Single edits to a helical minibinder modelled against Cas2

A tyrosine was the lone aromatic residue in the target site, a largely helical surface where small and aliphatic side chains lay among glutamines and charged groups. The target was the CRISPR-associated endoribonuclease Cas2 from Alphaproteobacteria, and the binder was a helical minibinder of 82 residues. All structures and binding effects described here were computed, and however plausible they seem, none was measured.

Target sequence: MNRFVVCYDIASDRRRLQIAQILDAYGDRIQESVFELPVASGLMQECLDSIMDVLDLSEDNLIVYPLCAACNEKTRYFGTSSTEPRIGEESVFVI

Starting binder sequence: SPEEEELARFGLKILIRLYEAMKRAFARGELTPEDAERLHRNAIKITESVLRLSDDEELKARAREIKAKLKELYAEFKRANA

This is the structural model for those sequences.
């Protein structure tokens, strides 16, 4: 399954909260400033349109990494609680 | 607090846009079952957040209305793809 990884660095606390609220509507926070959006391209574009209404291009930056299905299958997670560590090509979920 | 009311107002804005995005995707035949389910779940979560953060009864009523419309759209999607 395809997904998008969104990473951001927002200068304003207000805009940062708004960007996070938008991203929460389409996907899941996986790090403090990183979201995974397992949505189709059309919905990704809707999400980006909403983000562009908030983003200040002179101060903020936001990067979208598209992950194809094959690459997404190889994603590995490490860490404590809520993290989904994967060893090799399998997903291993640890709560 | 004024900050919580601002977050709630923005939450309603997102909820409205989410509904319109779902509607457009459905009309274009681009809505997957996974997307429909995710948007429906997230609409519920956004609405709950608006209801917790705001004391504005008109804002809260509007959020419930949009959630209900999105729920109806989700039901329509499920029937069309049954």
């Amino acid at each position: 399954m395809n997904r998008f990884v969104v990473c951001y660095d927002i200068a304003s606390d207000r805009r940062r909260l708004q960007i996070a609220q938008i991203l929460d509507a389409y996907g899941d926070r996986i790090q403090e400033s990183v979201f995974e959006l397992p949505v189709a391209s059309g919905l990704m574009q809707e999400c980006l349109d909403s983000i562009m209404d908030v983003l200040d291009l002179s101060e903020d930056n936001l990067i979208v990494y598209p992950l194809c299905a094959a690459c997404n299958e190889k994603t590995r997670y490490f860490g404590t609680s809520s993290t989904e560590p994967r060893i090799g090509e399998e997903s291993v979920f640890v709560i | 607090s004024p900050e919580e009311e601002e977050l709630a107002r923005f939450g309603l804005k997102i909820l409205i846009r989410l509904y319109e995005a779902m509607k457009r995707a459905f009309a274009r035949g681009e809505l997957t079952p996974e997307d429909a389910e995710r948007l429906h779940r997230n609409a519920i979560k956004i609405t709950e957040s608006v209801l917790r953060l705001s004391d504005d009864e008109e804002l809260k009523a509007r959020a419930r209305e949009i959630k209900a419309k999105l729920k109806e759209l989700y039901a329509e999607f499920k029937r069309a793809n049954a």

In the starting model, binder helix 1 ran from target R14, past Q21, I22 and the tyrosine, Y26, to the acidic E46 and D53. Binder helix 2 met target A25, L43 and the loop from P38 to A40. In each round, one edit was made to the best design so far, called the baseline, and the variant was compared with it.

In round 1, applying L7Q was predicted to strengthen contact with the target. The leucine, in binder helix 1, had rested against target L17, with a backbone hydrogen bond linking it to target Q21. The glutamine kept that bond and lay against Q21 instead of L17. A polar amide may have suited this glutamine neighbour better than a hydrocarbon did. L7Q was carried forward into the baseline.

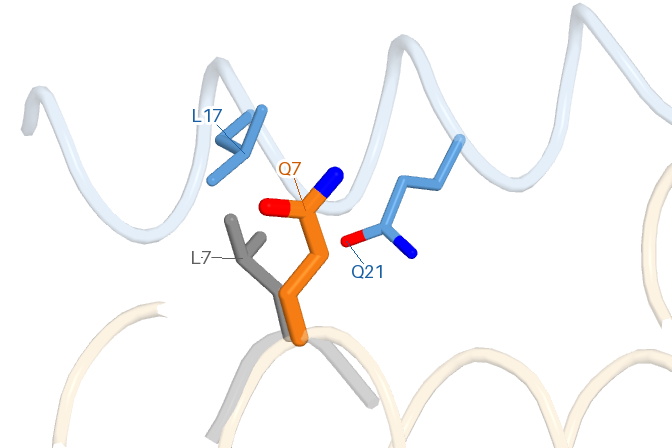
L7Q beside target L17 and Q21, with the old side chain in gray, the new one in orange and target residues in blue. These views use one predicted model apiece and draw its polar contacts as dashes; the text counts only contacts that most of the models share.

In round 2, the F10Q variant showed reduced binding in the model. The phenylalanine of helix 1 had spanned target Q18, Q21, I22 and V54. Glutamine reached the two target glutamines but neither hydrophobic residue, and binder Q7 stopped resting against Q21. Leaving that nonpolar surface uncovered was a likely cause, and F10 was retained.

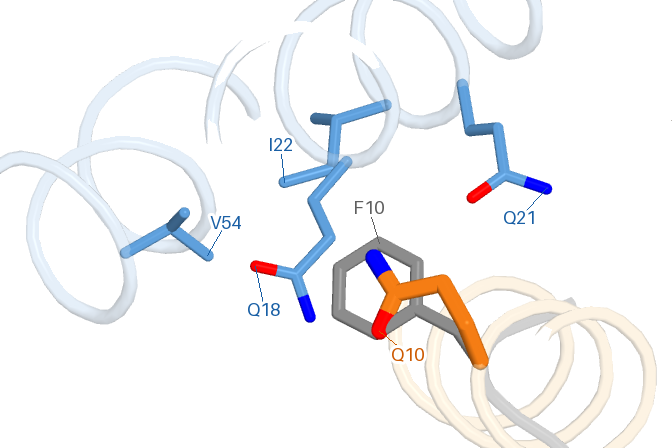
F10Q with target Q18, Q21, I22 and V54.

In round 3, L39P likely made the design a looser binder. The leucine, in helix 2, had nestled against target L43, whereas proline only grazed L43 and target A25. Binder L18 also lost target A25, and new contacts from binder E34 to target M1 and binder D35 to target A40 did not compensate. Proline is short and lacks the backbone NH that a helix needs, so both fit and helix geometry may have suffered.

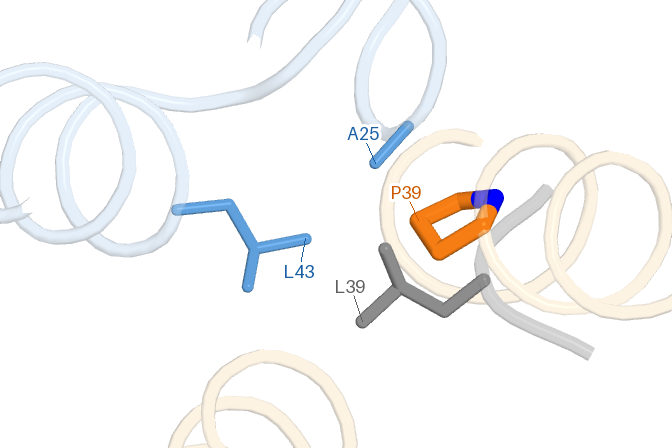
L39P with target A25 and L43.

In round 4, the model suggested that A21V had little effect on binding. Valine sat against target E46, as the helix 1 alanine had. Nearby, binder R17 left target S50 and exchanged its salt bridge with target D53 for one with E46. Swapping one acidic partner for another may have been roughly an even trade, and the baseline was unchanged.

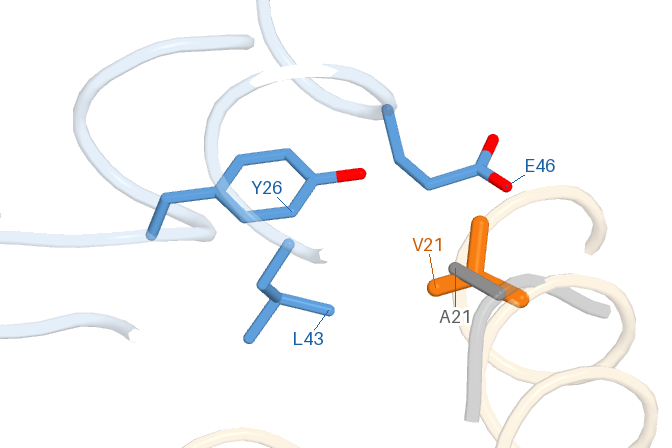
A21V with target Y26, L43 and E46.

In round 5, a binder carrying L39M was expected to form the complex less readily. Methionine still met target L43, but binder L18 lost target A25, while binder D35 lost both its contact with target V39 and its hydrogen bond to the backbone of target A40. The longer, unbranched chain apparently supplied a hydrophobic contact without holding the neighbouring ones in place. The leucine stayed.

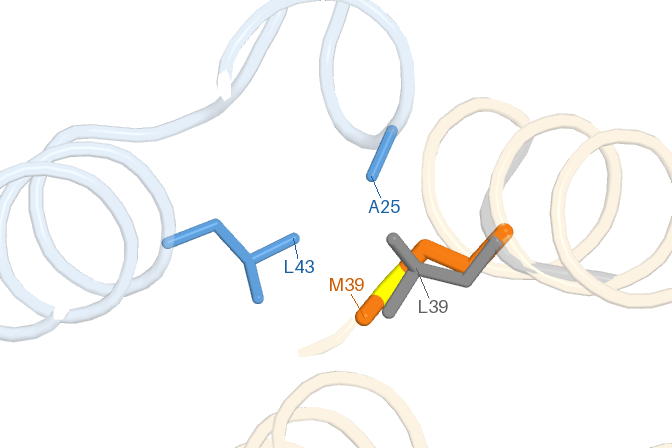
L39M with target A25 and L43.

In round 6, predicted binding held with D35E. Like the aspartate in helix 2, glutamate lay against target V39 and L43 and hydrogen-bonded to the backbone of target A40. The loop seemed to accept a carboxylate on either length of side chain. With no clear gain, the edit was not adopted.

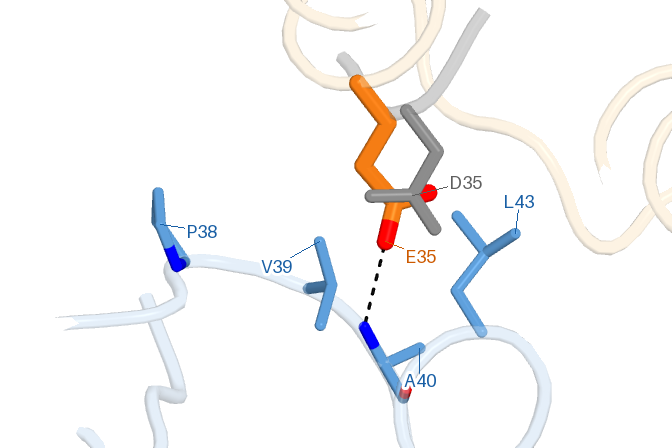
D35E with target P38, V39, A40 and L43.

In round 7, applying F10L was predicted to weaken the interaction greatly. Leucine, like glutamine before it, touched target Q18 and Q21 but fell short of I22 and V54. Binder Q7 also lost its close fit with target Q21, and binder D35 lost target V39. Hydrophobicity alone was evidently insufficient at position 10, where the reach of the ring probably mattered. The contacts did not clearly explain why leucine fared worse than glutamine.

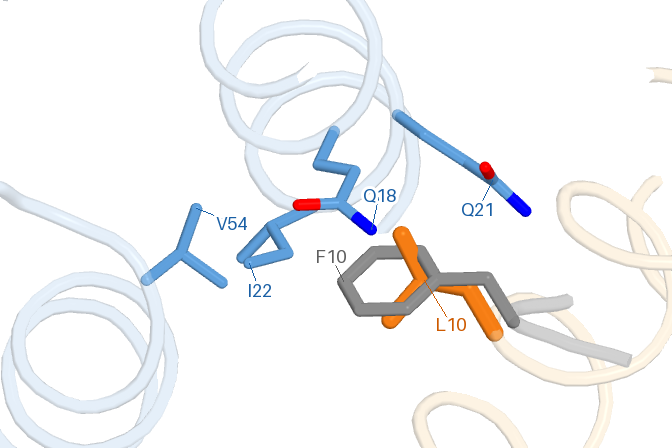
F10L with target Q18, Q21, I22 and V54.

In round 8, the F10H variant did essentially nothing to computed binding. Histidine lost target V54 but kept Q18, Q21 and I22, and added a hydrogen bond to the Q18 backbone. Elsewhere, binder Q7 disengaged from target Q21 and binder I46 from target A25. Set beside glutamine and leucine, this suggested that a flat ring reaching I22 was the useful feature, with the new bond perhaps offsetting the losses. F10 remained in the baseline.

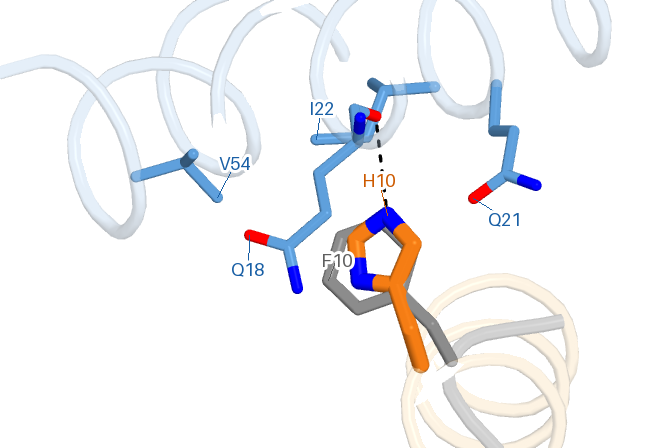
F10H with target Q18, Q21, I22 and V54.

In round 9, K78R likely left the binder neither tighter nor looser. This position lay in helix 3, and neither lysine nor arginine made a lasting contact with the target. An exchange that preserved charge away from the interface had little to act on, and it was not kept.

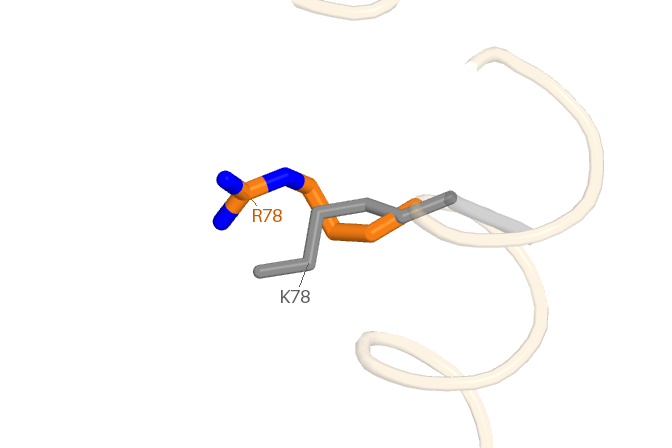
K78R, with no target residue close enough to be drawn.

In round 10, according to the model, L18M had no appreciable effect on binding. The helix 1 leucine had covered target A25 and Y26, whereas methionine covered only A25. Binder L39 picked up the contact with Y26, and binder Q7 no longer leaned on target Q21. With a neighbour taking over the tyrosine, the hydrophobic patch may have stayed about as well buried. The baseline kept L18.

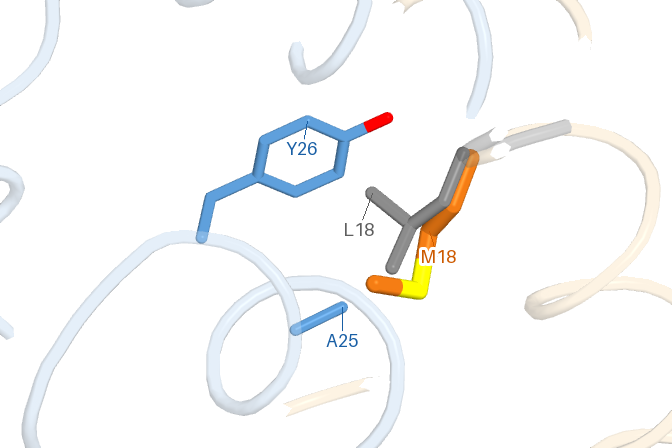
L18M with target A25 and Y26.

In round 11, with L39Y the complex was expected to form far less readily. Tyrosine still touched target L43, and binder K45 gained contact with target D24 and hydrogen bonds to the backbone of target D24 and G27. However, binder Q7, L18 and D35 lost their close fit with target Q21, A25 and V39, respectively. The bulky ring may have shifted the binder on the surface. Proline, methionine and tyrosine had each separated binder L18 from target A25, suggesting that the shape of L39 helped seat both helices.

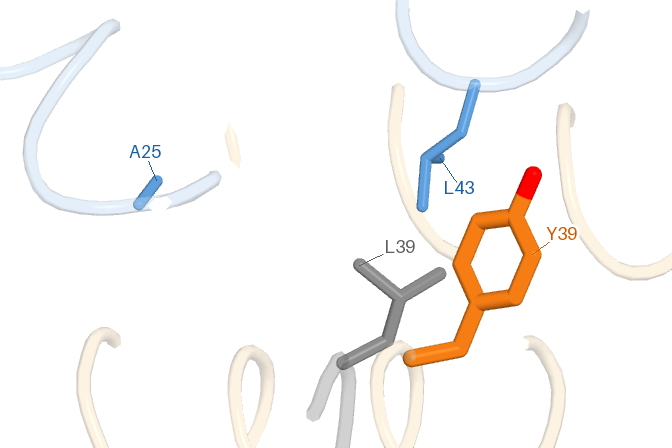
L39Y with target A25 and L43.

In round 12, modelled binding was maintained with Q7E. The binder's glutamine had rested against target Q21 and shared a backbone hydrogen bond with it, while glutamate made only a glancing contact. Since this loss cost little, the earlier gain from L7Q may have owed more to replacing leucine with a polar residue than to a specific pairing. Q7 was retained.

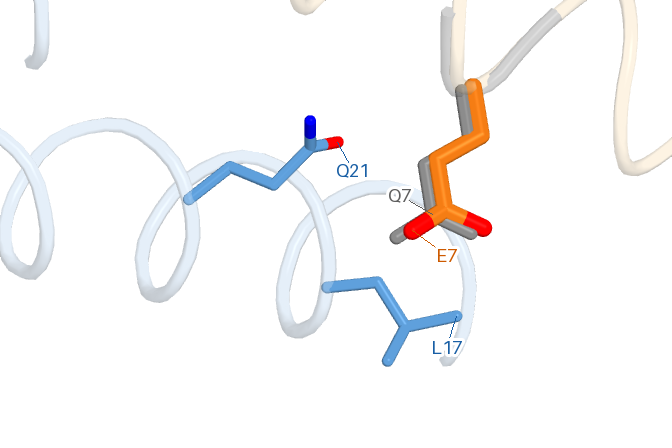
Q7E with target L17 and Q21.

In round 13, applying I14V was predicted to strengthen the interaction. The helix 1 isoleucine had pressed against target Q21 and I22. Valine, shorter by one carbon, kept only I22, and binder Q7 also ceased to lean on Q21. The smaller branched side chain may have eased crowding near Q21 while preserving the hydrophobic contact, although the contacts alone did not account for the gain. The baseline became L7Q+I14V.

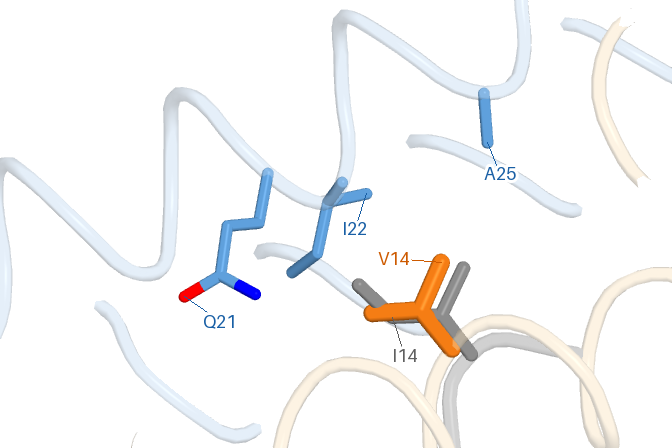
I14V with target Q21, I22 and A25.

In round 14, the R17N variant made essentially no difference to predicted binding. The helix 1 arginine had lain against target S50, hydrogen-bonded to it and formed a salt bridge with target D53. Asparagine merely brushed target Y26 and S50. Polar interactions at a protein surface compete with water, which might explain why these contributed so little overall. The edit was not carried forward.

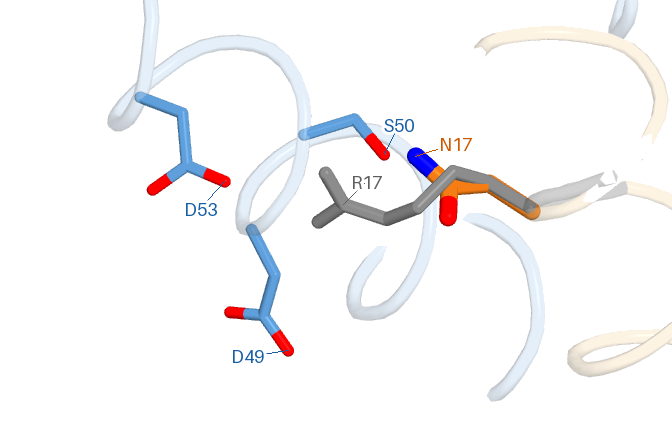
R17N with target D49, S50 and D53.

In round 15, R28K likely gave a binder about as tight as the baseline. The arginine in helix 1 had only skimmed target E46, and lysine had no persistent partner on the target. The positive charge was preserved and the lost contact was marginal, consistent with a position at the fringe of the site. R28 stayed.

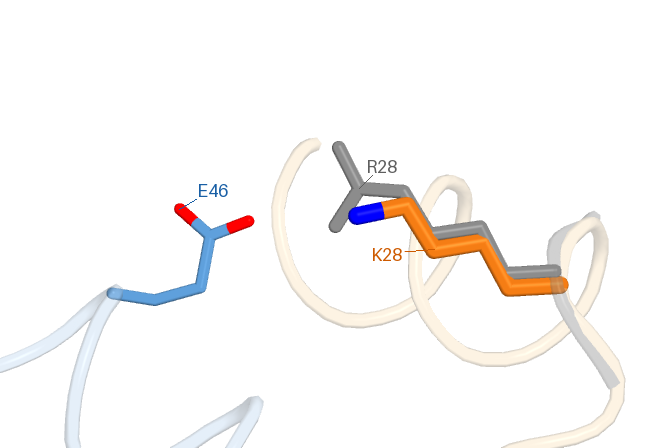
R28K with target E46.

In round 16, the model indicated that E6Q had little influence on binding. The glutamate, near the start of helix 1, had lain alongside target R14 in a salt bridge, whereas the neutral glutamine scarcely reached it. As with binder R17, a charge pair at the rim appeared dispensable, at least when removed singly. The baseline was unchanged.

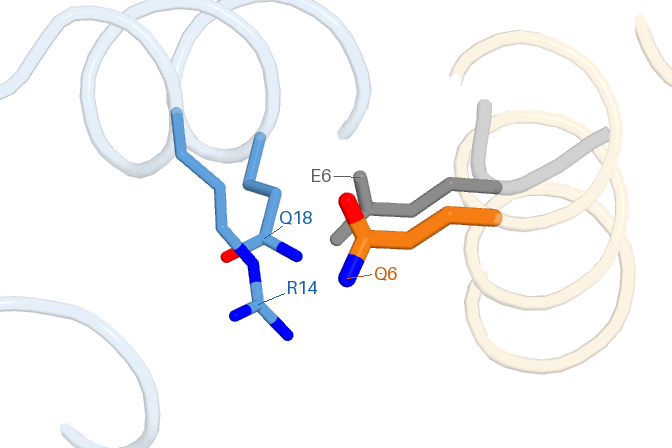
E6Q with target R14 and Q18.

In round 17, a binder carrying A25P was expected to form the complex less readily. The helix 1 alanine had hardly reached target L43, and proline made firmer contact with it, while binder N42 gained a hydrogen bond to the backbone of target G27. However, binder R24 lost its salt bridge with target E46, binder D35 lost target V39 and the A40 backbone, and binder R38 came close to the like-charged target R3. Proline probably distorted the helix and shifted the pose, outweighing the local gain. The alanine was kept.

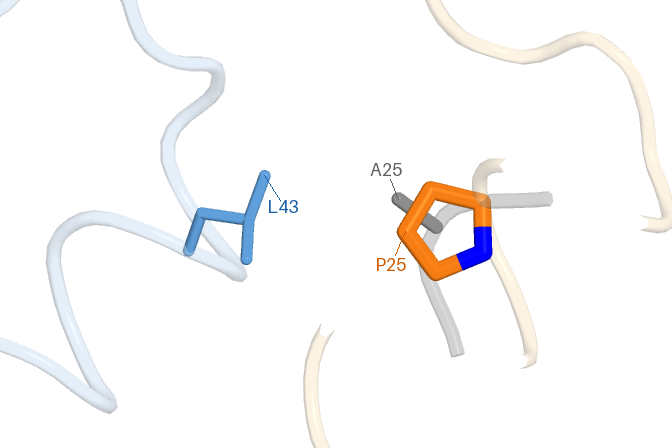
A25P with target L43, the old binder laid onto the new pose.

In round 18, predicted binding held with G11Q. The helix 1 glycine had been only marginally in contact with target Q21. Glutamine settled against it, but the backbone hydrogen bond between binder Q7 and Q21 disappeared. One interaction with Q21 may simply have replaced another, and the edit was not adopted.

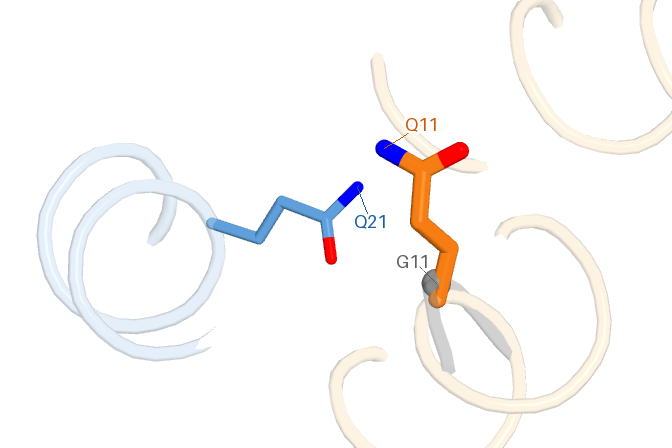
G11Q with target Q21.

In round 19, when D35E was applied again, now on the L7Q+I14V baseline, contact with the target was predicted to persist much as before. Glutamate once more reproduced the aspartate's contacts with target V39 and L43 and its hydrogen bond to the A40 backbone. The tolerance for either acid thus extended to this background, and D35 was retained.

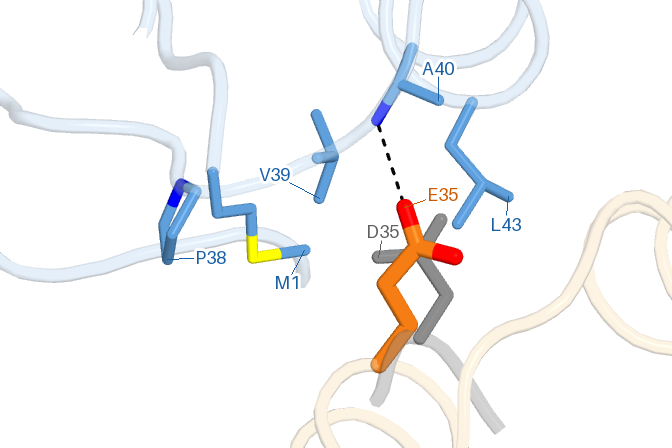
D35E with target M1, P38, V39, A40 and L43.

The best design overall was L7Q+I14V, which was predicted to bind far better than the starting design and had a confidently modelled interface. In that model, binder Q7 touched target L17 and kept the backbone hydrogen bond to target Q21, and binder N42 hydrogen-bonded to the backbone of target D24 as well as A25.

Final binder sequence: SPEEEEQARFGLKVLIRLYEAMKRAFARGELTPEDAERLHRNAIKITESVLRLSDDEELKARAREIKAKLKELYAEFKRANA

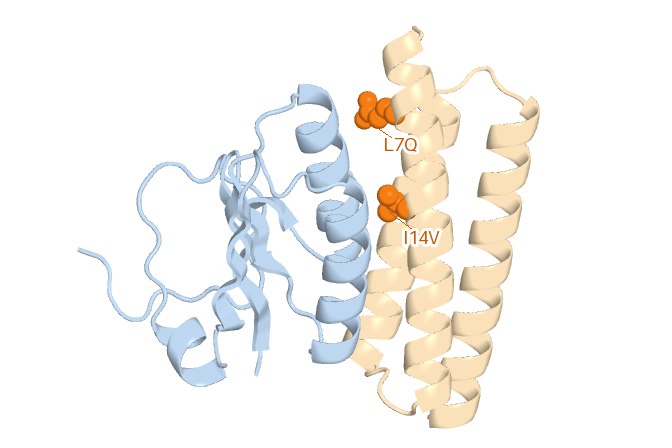
The whole final complex, with the target in pale blue, the binder in pale orange and the side chains that differ from the start as orange spheres.

Taken together, the predictions favored a closely fitted nonpolar core, carried chiefly by binder positions 10 and 39. Position 10 called for a flat ring, phenylalanine or histidine, able to reach past target Q18 and Q21 to I22. Position 39 called for leucine against target L43. Near target Q21, the models preferred a polar residue to leucine at binder position 7, and valine to isoleucine at position 14. Either leucine or methionine served at binder position 18 over target A25, and either acid served at position 35 beside the target loop. The salt bridges from binder E6 and R17 could each be given up at little predicted cost. The changes to avoid were glutamine or leucine in place of the ring at position 10, methionine or tyrosine at position 39, and proline at helical positions 25 and 39.